# A Nanobody Interface with an Id-2-like Protein

An arginine projects from a loop of the DNA-binding protein inhibitor Id-2-like protein, beside a helix that carries both acidic and aliphatic side chains. This site is the target of a nanobody (VHH), altered here one variant at a time. All structures and outcomes come from computational prediction, and none has been measured in an assay.

Target sequence: MSHPDIDQLEVLLLFGNDSLRQGIKIHHDARPGLITAARKLHQAGLITAEDGGYLTDLGFEAAEHLSHIQGIIAAPN

Starting nanobody: QVQLQESGGGLVQAGGSLRLSCAASGSLSGDYRLTWYRQAPGKQREWVATMESDGTTEYASSVEGRFTLSRDNAKNTVYLQMNSLKPEDTAVYYCNLFYLLRLYWGQGTQVTVSS

Predicted complex (target, then binder):
């Protein structure tokens, strides 16, 4: 189940959940998949540092699209 | 909506053991990822351990060999068995569930390890 694309989504969701104003740090002892995912997101310009930081404008757009998809396909009630 | 309830925290002397529980409301029908995090006062939230729905587990190096994940599917509960506890393990422990493209968080349970 652990896939690089899923790990990147988990990192983005961590930013979107309750950490947008405080930022996020992916510690060097974090799950290895999340460390790699943060680095990839930074390389793609979605977050401000290799180990997290804050969402960029592009990162914020990505998180908003993910939130929209959640609204369309998820009906957890 | 999935709700998570942590339990099992408390005060224990160094070298002791505790078992934390994270109970999910309702059945989890599909792939999920359940992660324990912890946060000590004045510190950043730290990854502890992760269980995938297929039973695969991973542990932070600081807890590997001392902490063990297990689960009871009938109760929709994942457990964190914490042995050989150290004062450095003192923190609020949170369970986090990645399920159906959403993250859910519990309220946290305090673990305090005295020397």
């Amino acid at each position: 189940m652990s896939h690089p694309d899923i790990d990147q989504l988990e990192v983005l969701l961590l930013f979107g959940n309750d950490s947008l104003r405080q930022g996020i740090k992916i510690h060097h002892d974090a799950r290895p998949g999340l460390i790699t995912a943060a680095r990839k997101l930074h390389q793609a310009g979605l977050i401000t540092a290799e180990d997290g930081g804050y969402l960029t404008d592009l990162g914020f757009e990505a998180a908003e699209h993910l939130s929209h998809i959640q609204g369309i396909i998820a009906a957890p009630n | 909506q999935v709700q998570l309830q942590e339990s099992g925290g408390g005060l224990v002397q160094a070298g002791g053991s505790l078992r934390l529980s994270c109970a999910a409301s309702g059945s989890l029908s599909g792939d999920y990822r359940l992660t324990w995090y912890r946060q000590a006062p004045g510190k950043q939230r730290e990854w502890v351990a992760t269980m995938e729905s297929d039973g695969t587990t991973e542990y932070a190096s600081s807890v590997e060999g001392r902490f063990t994940l297990s689960r009871d599917n009938a109760k929709n509960t994942v457990y964190l068995q914490m042995n050989s506890l150290k004062p450095e393990d003192t923190a609020v422990y949170y369970c986090n569930l990645f399920y159906l493209l959403r993250l859910y968080w519990g309220q946290g349970t305090q673990v305090t390890v005295s020397s």

Residues are numbered sequentially along each chain, not by an antibody scheme. The arginine, the target's Arg31, lies against nanobody Trp47 and Thr50 and forms a salt bridge with Glu58. Nanobody Arg33 pairs with the target's Asp7 and Glu10, while CDR3 covers its Ile6, Leu13 and Leu14 and reaches Gln70. Each variant is compared with the best design so far, called the working design.

## CDR3 and the amino-terminal helix

Scoring Glu52His/Phe98Tyr/Leu101Asn suggests much poorer binding to the target. In CDR3, Phe98 originally rests against the target's Ile6, Glu10 and Leu13, and Leu101 makes a backbone hydrogen bond to its Gln70; Glu52 in CDR2 has no consistent partner. The variant cannot be placed reliably. Added polarity in CDR3 may be responsible, but the three substitutions cannot be separated.

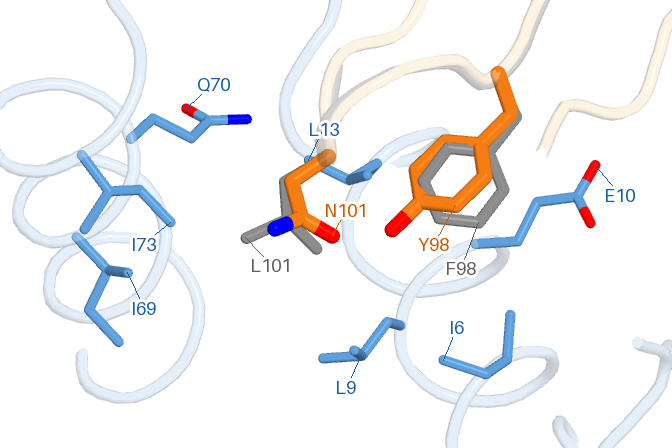
Phe98Tyr/Leu101Asn laid onto the earlier design's pose, with old side chains gray, new ones orange and target residues, including Ile6, Leu13 and Gln70, blue. The close-ups each come from a single predicted structure, whose polar contacts are dashed; only those that persist from model to model count as bonds in the text.

After Leu100Pro, the nanobody is predicted to lose affinity relative to the working design. This CDR3 leucine has no lasting contact, whereas proline meets the target's Met1 and Ile6. The contacts do not explain the loss, although proline may constrain the loop unfavorably.

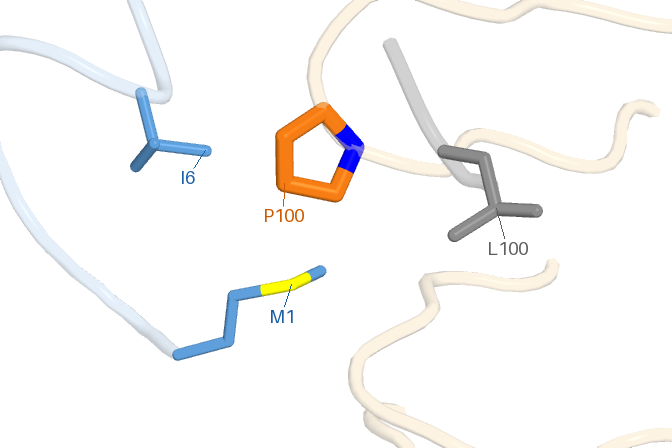
Leu100Pro near target Met1 and Ile6, with the old binder laid onto the new pose.

## CDR1 and CDR2 at the target's amino terminus

As a variant of the working design, Tyr32Arg is expected to be an equally effective binder. Neither side chain at this CDR1 position engages the target consistently. Neighboring Arg33 stops leaning on the target's Arg31, without evident consequence.

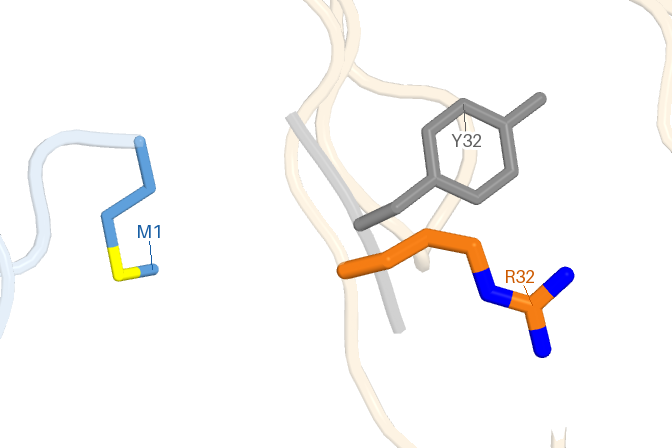
Tyr32Arg beside target Met1.

Scoring Asp31Leu/Leu100Gly suggests essentially unchanged binding. Leucine at CDR1 position 31 only grazes the target's Ile6, which the aspartate does not engage, and glycine is as uninvolved as Leu100. The tolerance of glycine hints that the earlier cost of proline arises from something other than losing leucine.

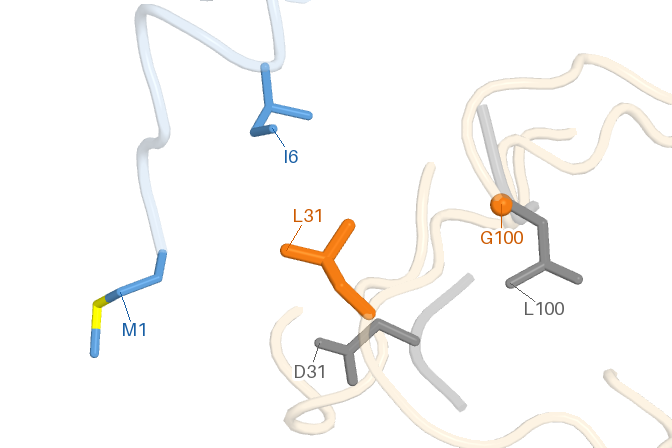
Asp31Leu/Leu100Gly with target Met1 and Ile6.

After Asp31Ile/Thr56Met, the nanobody shows a predicted gain in affinity, and this variant becomes the working design. Two polar residues without regular partners give way to nonpolar ones: Ile31 lies against the target's Met1 and Ile6, and Met56 in CDR2 against its His3. Nanobody Arg33, Glu52 and Phe98 also acquire contacts with Ile6, His3 and Leu9, respectively, as Arg33 eases off the target's Arg31. Fuller burial of the helix's first turns plausibly accounts for the gain, though neither substitution can be credited alone.

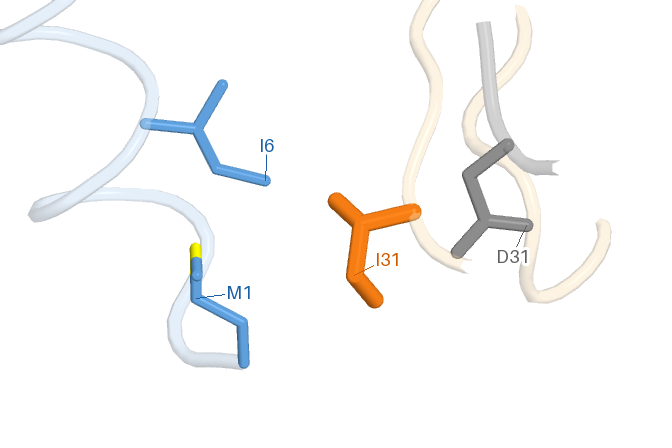
Asp31Ile with target Met1 and Ile6.

## The helical face and its flanking loops

As a variant of the working design, Phe98Tyr/Leu103Met/Tyr104Val is predicted to be a far weaker binder. Tyr98 keeps the target's Ile6 and Leu13 but loses Leu9 and Glu10, while Met103 adds Glu10 and Asn17 to the leucine's partners, Leu13 and Leu14. Val104 gives up a faint contact with the target's Ala75 and Pro76. Nanobody Gln1 and Tyr99 also release Pro76, and Glu52 leaves His3. The wider reach of methionine apparently fails to offset these scattered losses.

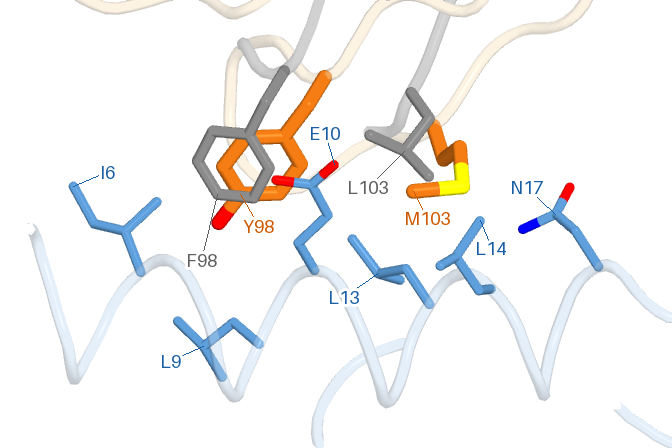
Phe98Tyr/Leu103Met against target Ile6, Leu9, Glu10, Leu13, Leu14 and Asn17.

Scoring Arg33Asn/Leu100Met suggests much poorer binding, and no dependable arrangement of the complex emerges. In the working design, Arg33 of CDR1 bridges the target's Asp7 and Glu10, covers Ile6 and donates a hydrogen bond to the His3 backbone; Leu100 now touches the target's Pro76. Asparagine is probably too short to span the arginine's partners, although methionine may contribute.

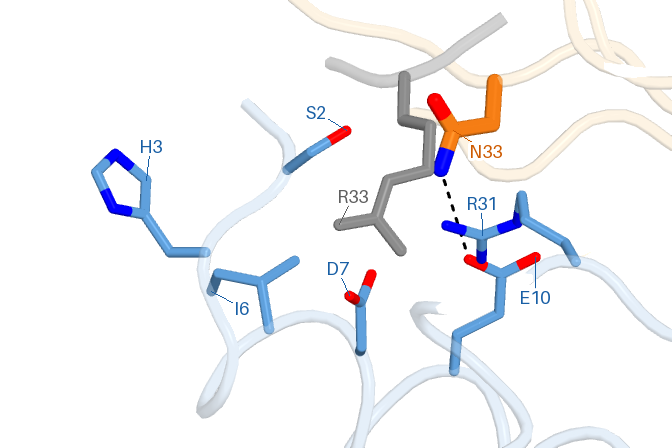
Arg33Asn among target His3, Ile6, Asp7, Glu10 and Arg31.

After Glu52Tyr/Tyr99Asp, the nanobody is expected to match the working design in affinity. Position 52 trades the target's His3 for Met1 and Ser2, and both Tyr52 and Thr50 form hydrogen bonds to the target's Arg31. In CDR3, Asp99 and Leu100 lose the target's Pro76, and Leu101 shifts from its Leu66 and Ile69 toward Gln70. Gains in CDR2 may balance losses in CDR3.

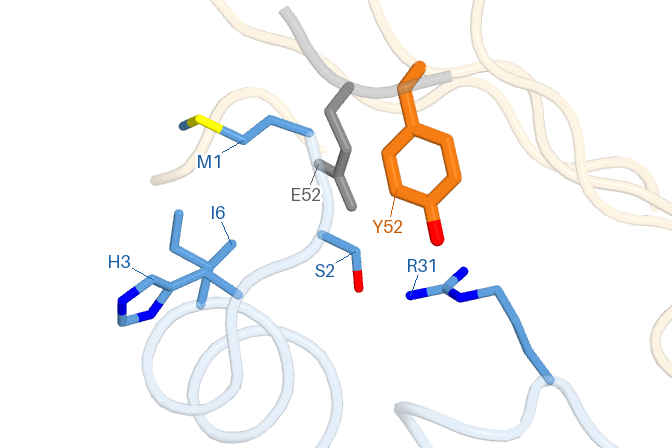
Glu52Tyr with target Met1, Ser2, His3 and Arg31.

As a variant of the working design, Leu101Glu is a far weaker predicted binder. The CDR3 leucine nestles among the target's Leu66, Ile69 and Ile73, with a backbone hydrogen bond to Gln70; with glutamate, the binding mode becomes uncertain. Burying a carboxylate among aliphatic groups strips its water without supplying a countercharge. This single substitution points to a need for nonpolar character, consistent with the earlier variant containing Asn101.

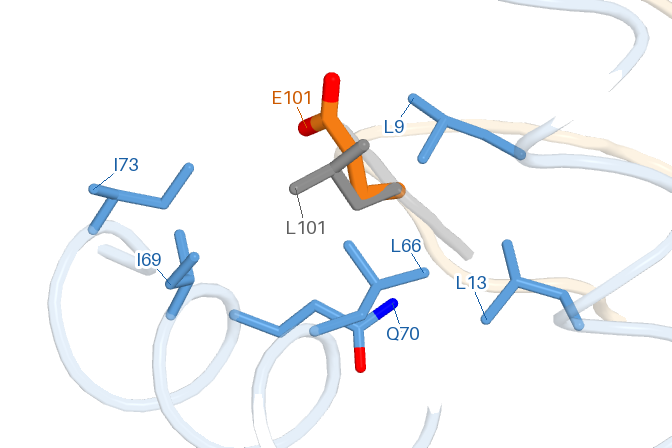
Leu101Glu among target Leu66, Ile69, Gln70 and Ile73.

## Around the target's His3 and Arg31

Scoring Asp54Tyr suggests poorer binding. The CDR2 aspartate hydrogen-bonds to the target's His3, whereas tyrosine finds no stable partner. Arg33, Glu52 and Phe98 also lose their contacts with the target's Ile6, His3 and Leu9, and Arg33 returns against its Arg31. The small hydrogen-bond acceptor may therefore help seat the whole helix.

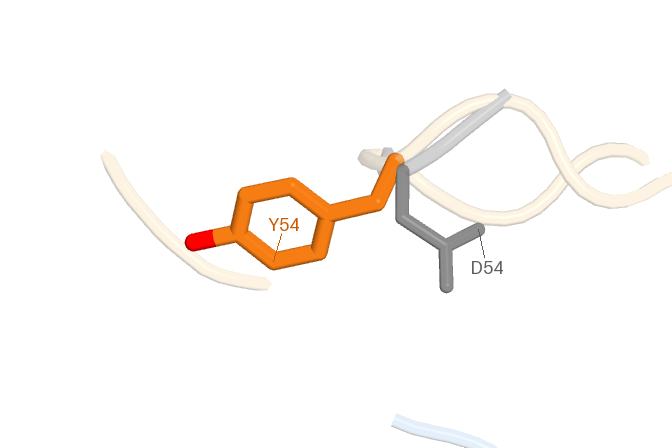
Asp54Tyr, with the old binder laid onto the new pose and no target residue close enough to be drawn.

After Arg33Tyr, predicted affinity is about level with the working design, which is retained. Tyrosine gives up both salt bridges but lies against the target's His3, Ile6, Asp7 and Arg31, hydrogen-bonding to Asp7. It also removes a positive charge from beside that arginine. Nanobody Tyr32 gains Ile6 and Glu52 a hydrogen bond to His3, while Glu58 loses its salt bridge and Phe98 its contact with Leu9. A large side chain with a polar tip can apparently serve here without a charge.

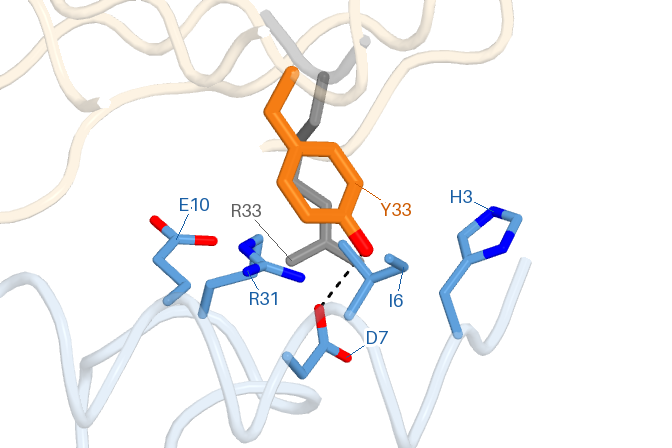
Arg33Tyr among target His3, Ile6, Asp7, Glu10 and Arg31.

As a variant of the working design, Arg33His/Leu101Phe is expected to be a much weaker binder, and its position on the target is unresolved. Histidine may lack the reach that takes Arg33 to the target's Asp7 and Glu10, while phenylalanine may crowd the space Leu101 fills among its Leu66, Ile69 and Ile73. Either could be responsible.

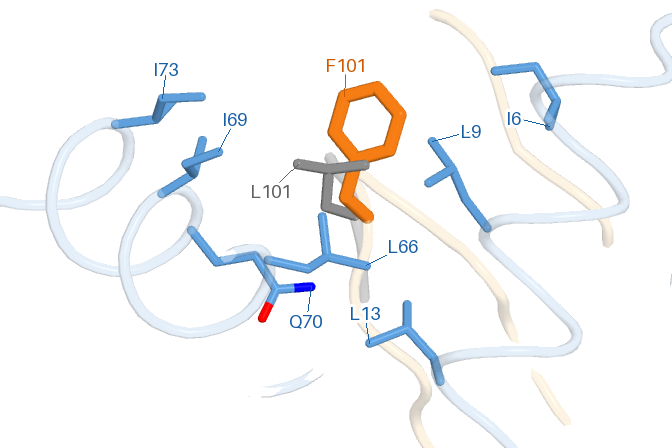
Leu101Phe among target Leu9, Leu66, Ile69 and Ile73.

Scoring Met56Asp/Glu58Arg suggests much poorer binding. Met56 normally covers the target's His3, and Glu58 pairs with its Arg31; both replacements merely brush His3. Thr50, also in CDR2, loses the arginine as well. Reversing the charge opposite the target's Arg31 is a likely cause, though the loss of methionine may add to it.

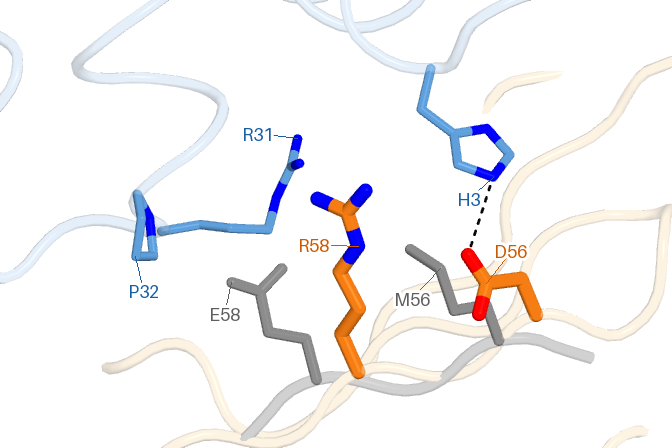
Met56Asp/Glu58Arg with target His3, Arg31 and Pro32.

## The center and edges of the interface

After Phe98Leu, the nanobody shows a predicted gain in affinity, and the substitution is carried forward. Leucine retains the target's Glu10 and Leu13 but relinquishes Ile6 and Leu9, and nanobody Leu101 now reaches Leu9. The smaller side chain may let CDR3 settle more closely on the helix, so that fit matters more than the breadth of one residue's contacts.

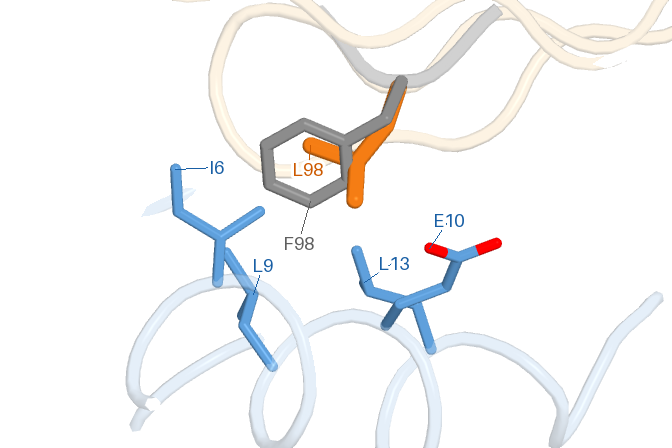
Phe98Leu against target Ile6, Leu9, Glu10 and Leu13.

As a variant of the new working design, Asp54Asn/Leu98Tyr/Leu103Val is predicted to bind far more weakly and yields no trustworthy pose. Asp54 only skims the target's Met1 and His3 in this background, but Leu98 covers its Glu10 and Leu13, and Leu103 its Leu13 and Leu14. Tyrosine may be too bulky and polar, or valine too short. Tyr98 has accompanied a large loss each time, though always with other substitutions.

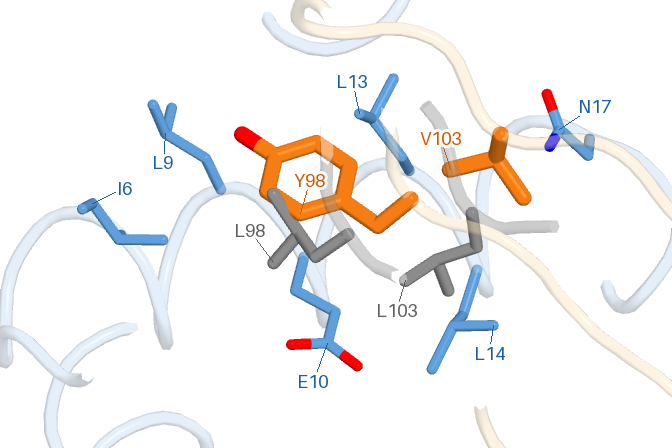
Leu98Tyr/Leu103Val along target Glu10, Leu13 and Leu14.

Scoring Arg33Gln suggests much poorer binding, again without a well-defined complex. The substitution removes the arginine's salt bridges to the target's Asp7 and Glu10, along with the side chain that covers Ile6. Since neutral tyrosine is tolerated, lost charge is an incomplete explanation. Glutamine, like asparagine and histidine, probably offers too little reach and surface to compensate.

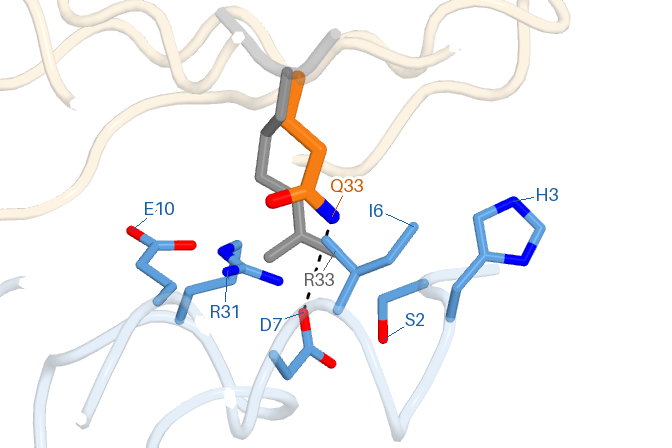
Arg33Gln among target His3, Ile6, Asp7, Glu10 and Arg31.

After Tyr104Arg, the nanobody is expected to show parity in affinity with the working design. The tyrosine, at the end of CDR3, makes only glancing contact with the target's Ala75 and Pro76, and arginine makes none that persists. The position appears peripheral.

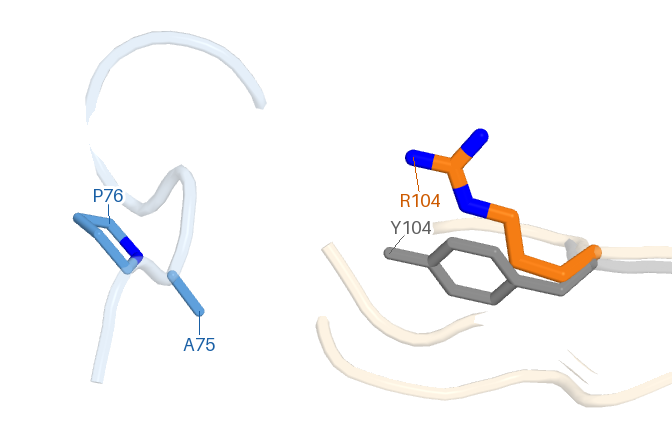
Tyr104Arg near target Ala75 and Pro76.

As a variant of the working design, Leu28Ile/Ser29Phe/Tyr99Trp is a stronger predicted binder and is adopted. The two CDR1 positions have no sustained target contact before or after. Trp99 rests on the target's Pro76, as tyrosine does, and Arg33 recovers a hydrogen bond to the His3 backbone. A broader ring against proline or a subtly reshaped CDR1 could explain the gain, but the contacts do not decide between them.

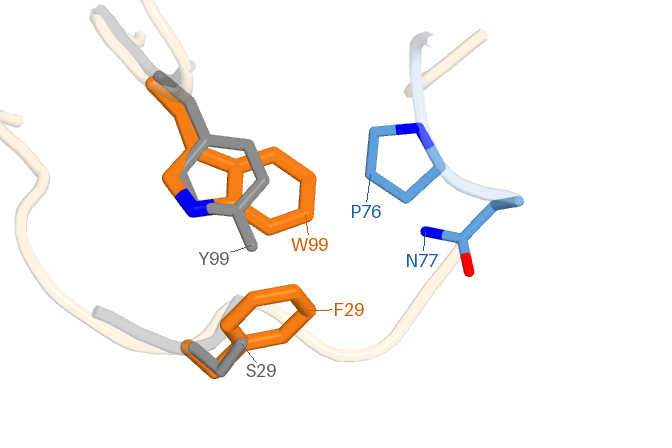
Ser29Phe/Tyr99Trp with target Pro76 and Asn77.

## The complete interface

The best design overall carries Leu28Ile/Ser29Phe/Asp31Ile/Thr56Met/Phe98Leu/Tyr99Trp. It is predicted to bind far better than the starting nanobody, through a confidently modelled interface.

Final nanobody: QVQLQESGGGLVQAGGSLRLSCAASGSIFGIYRLTWYRQAPGKQREWVATMESDGMTEYASSVEGRFTLSRDNAKNTVYLQMNSLKPEDTAVYYCNLLWLLRLYWGQGTQVTVSS

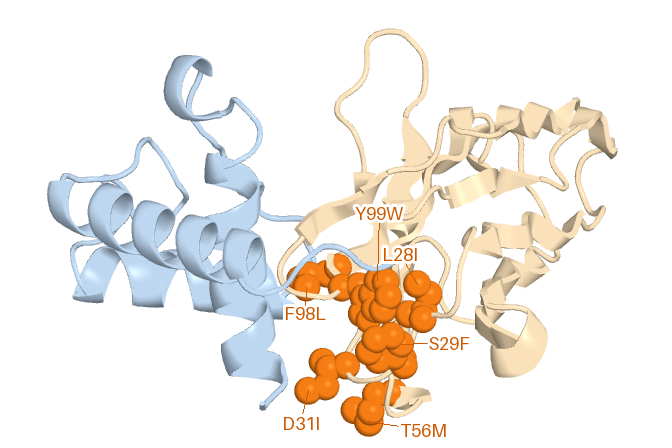
The whole final complex, with the target pale blue, the binder pale orange and side chains that differ from the start shown as orange spheres.

The predictions favor an aliphatic CDR3 core: leucine at 98 and 103 over the target's Glu10, Leu13 and Leu14, and leucine at 101 among its Leu9, Leu66, Ile69 and Ile73. Nanobody Leu101 and Arg102 add hydrogen bonds at the target's Gln70, while Trp99 and Leu100 cover its Pro76. Position 33 needs a large side chain with a polar tip, arginine or tyrosine, facing the target's Ile6 and Asp7. The target's His3 is served by Asp54 and Met56, and its Arg31 by acidic Glu58 with Trp47 and Thr50 alongside. Ile31 arrives with a gain but is not among the final contacts, and positions 32 and 104 tolerate arginine.

The same predictions argue against glutamate at 101, glutamine at 33, proline at 100 and tyrosine at 54. Less directly, since these appear only in combinations, they disfavor other short residues at 33, asparagine or phenylalanine at 101, tyrosine at 98 and a positive charge at 58.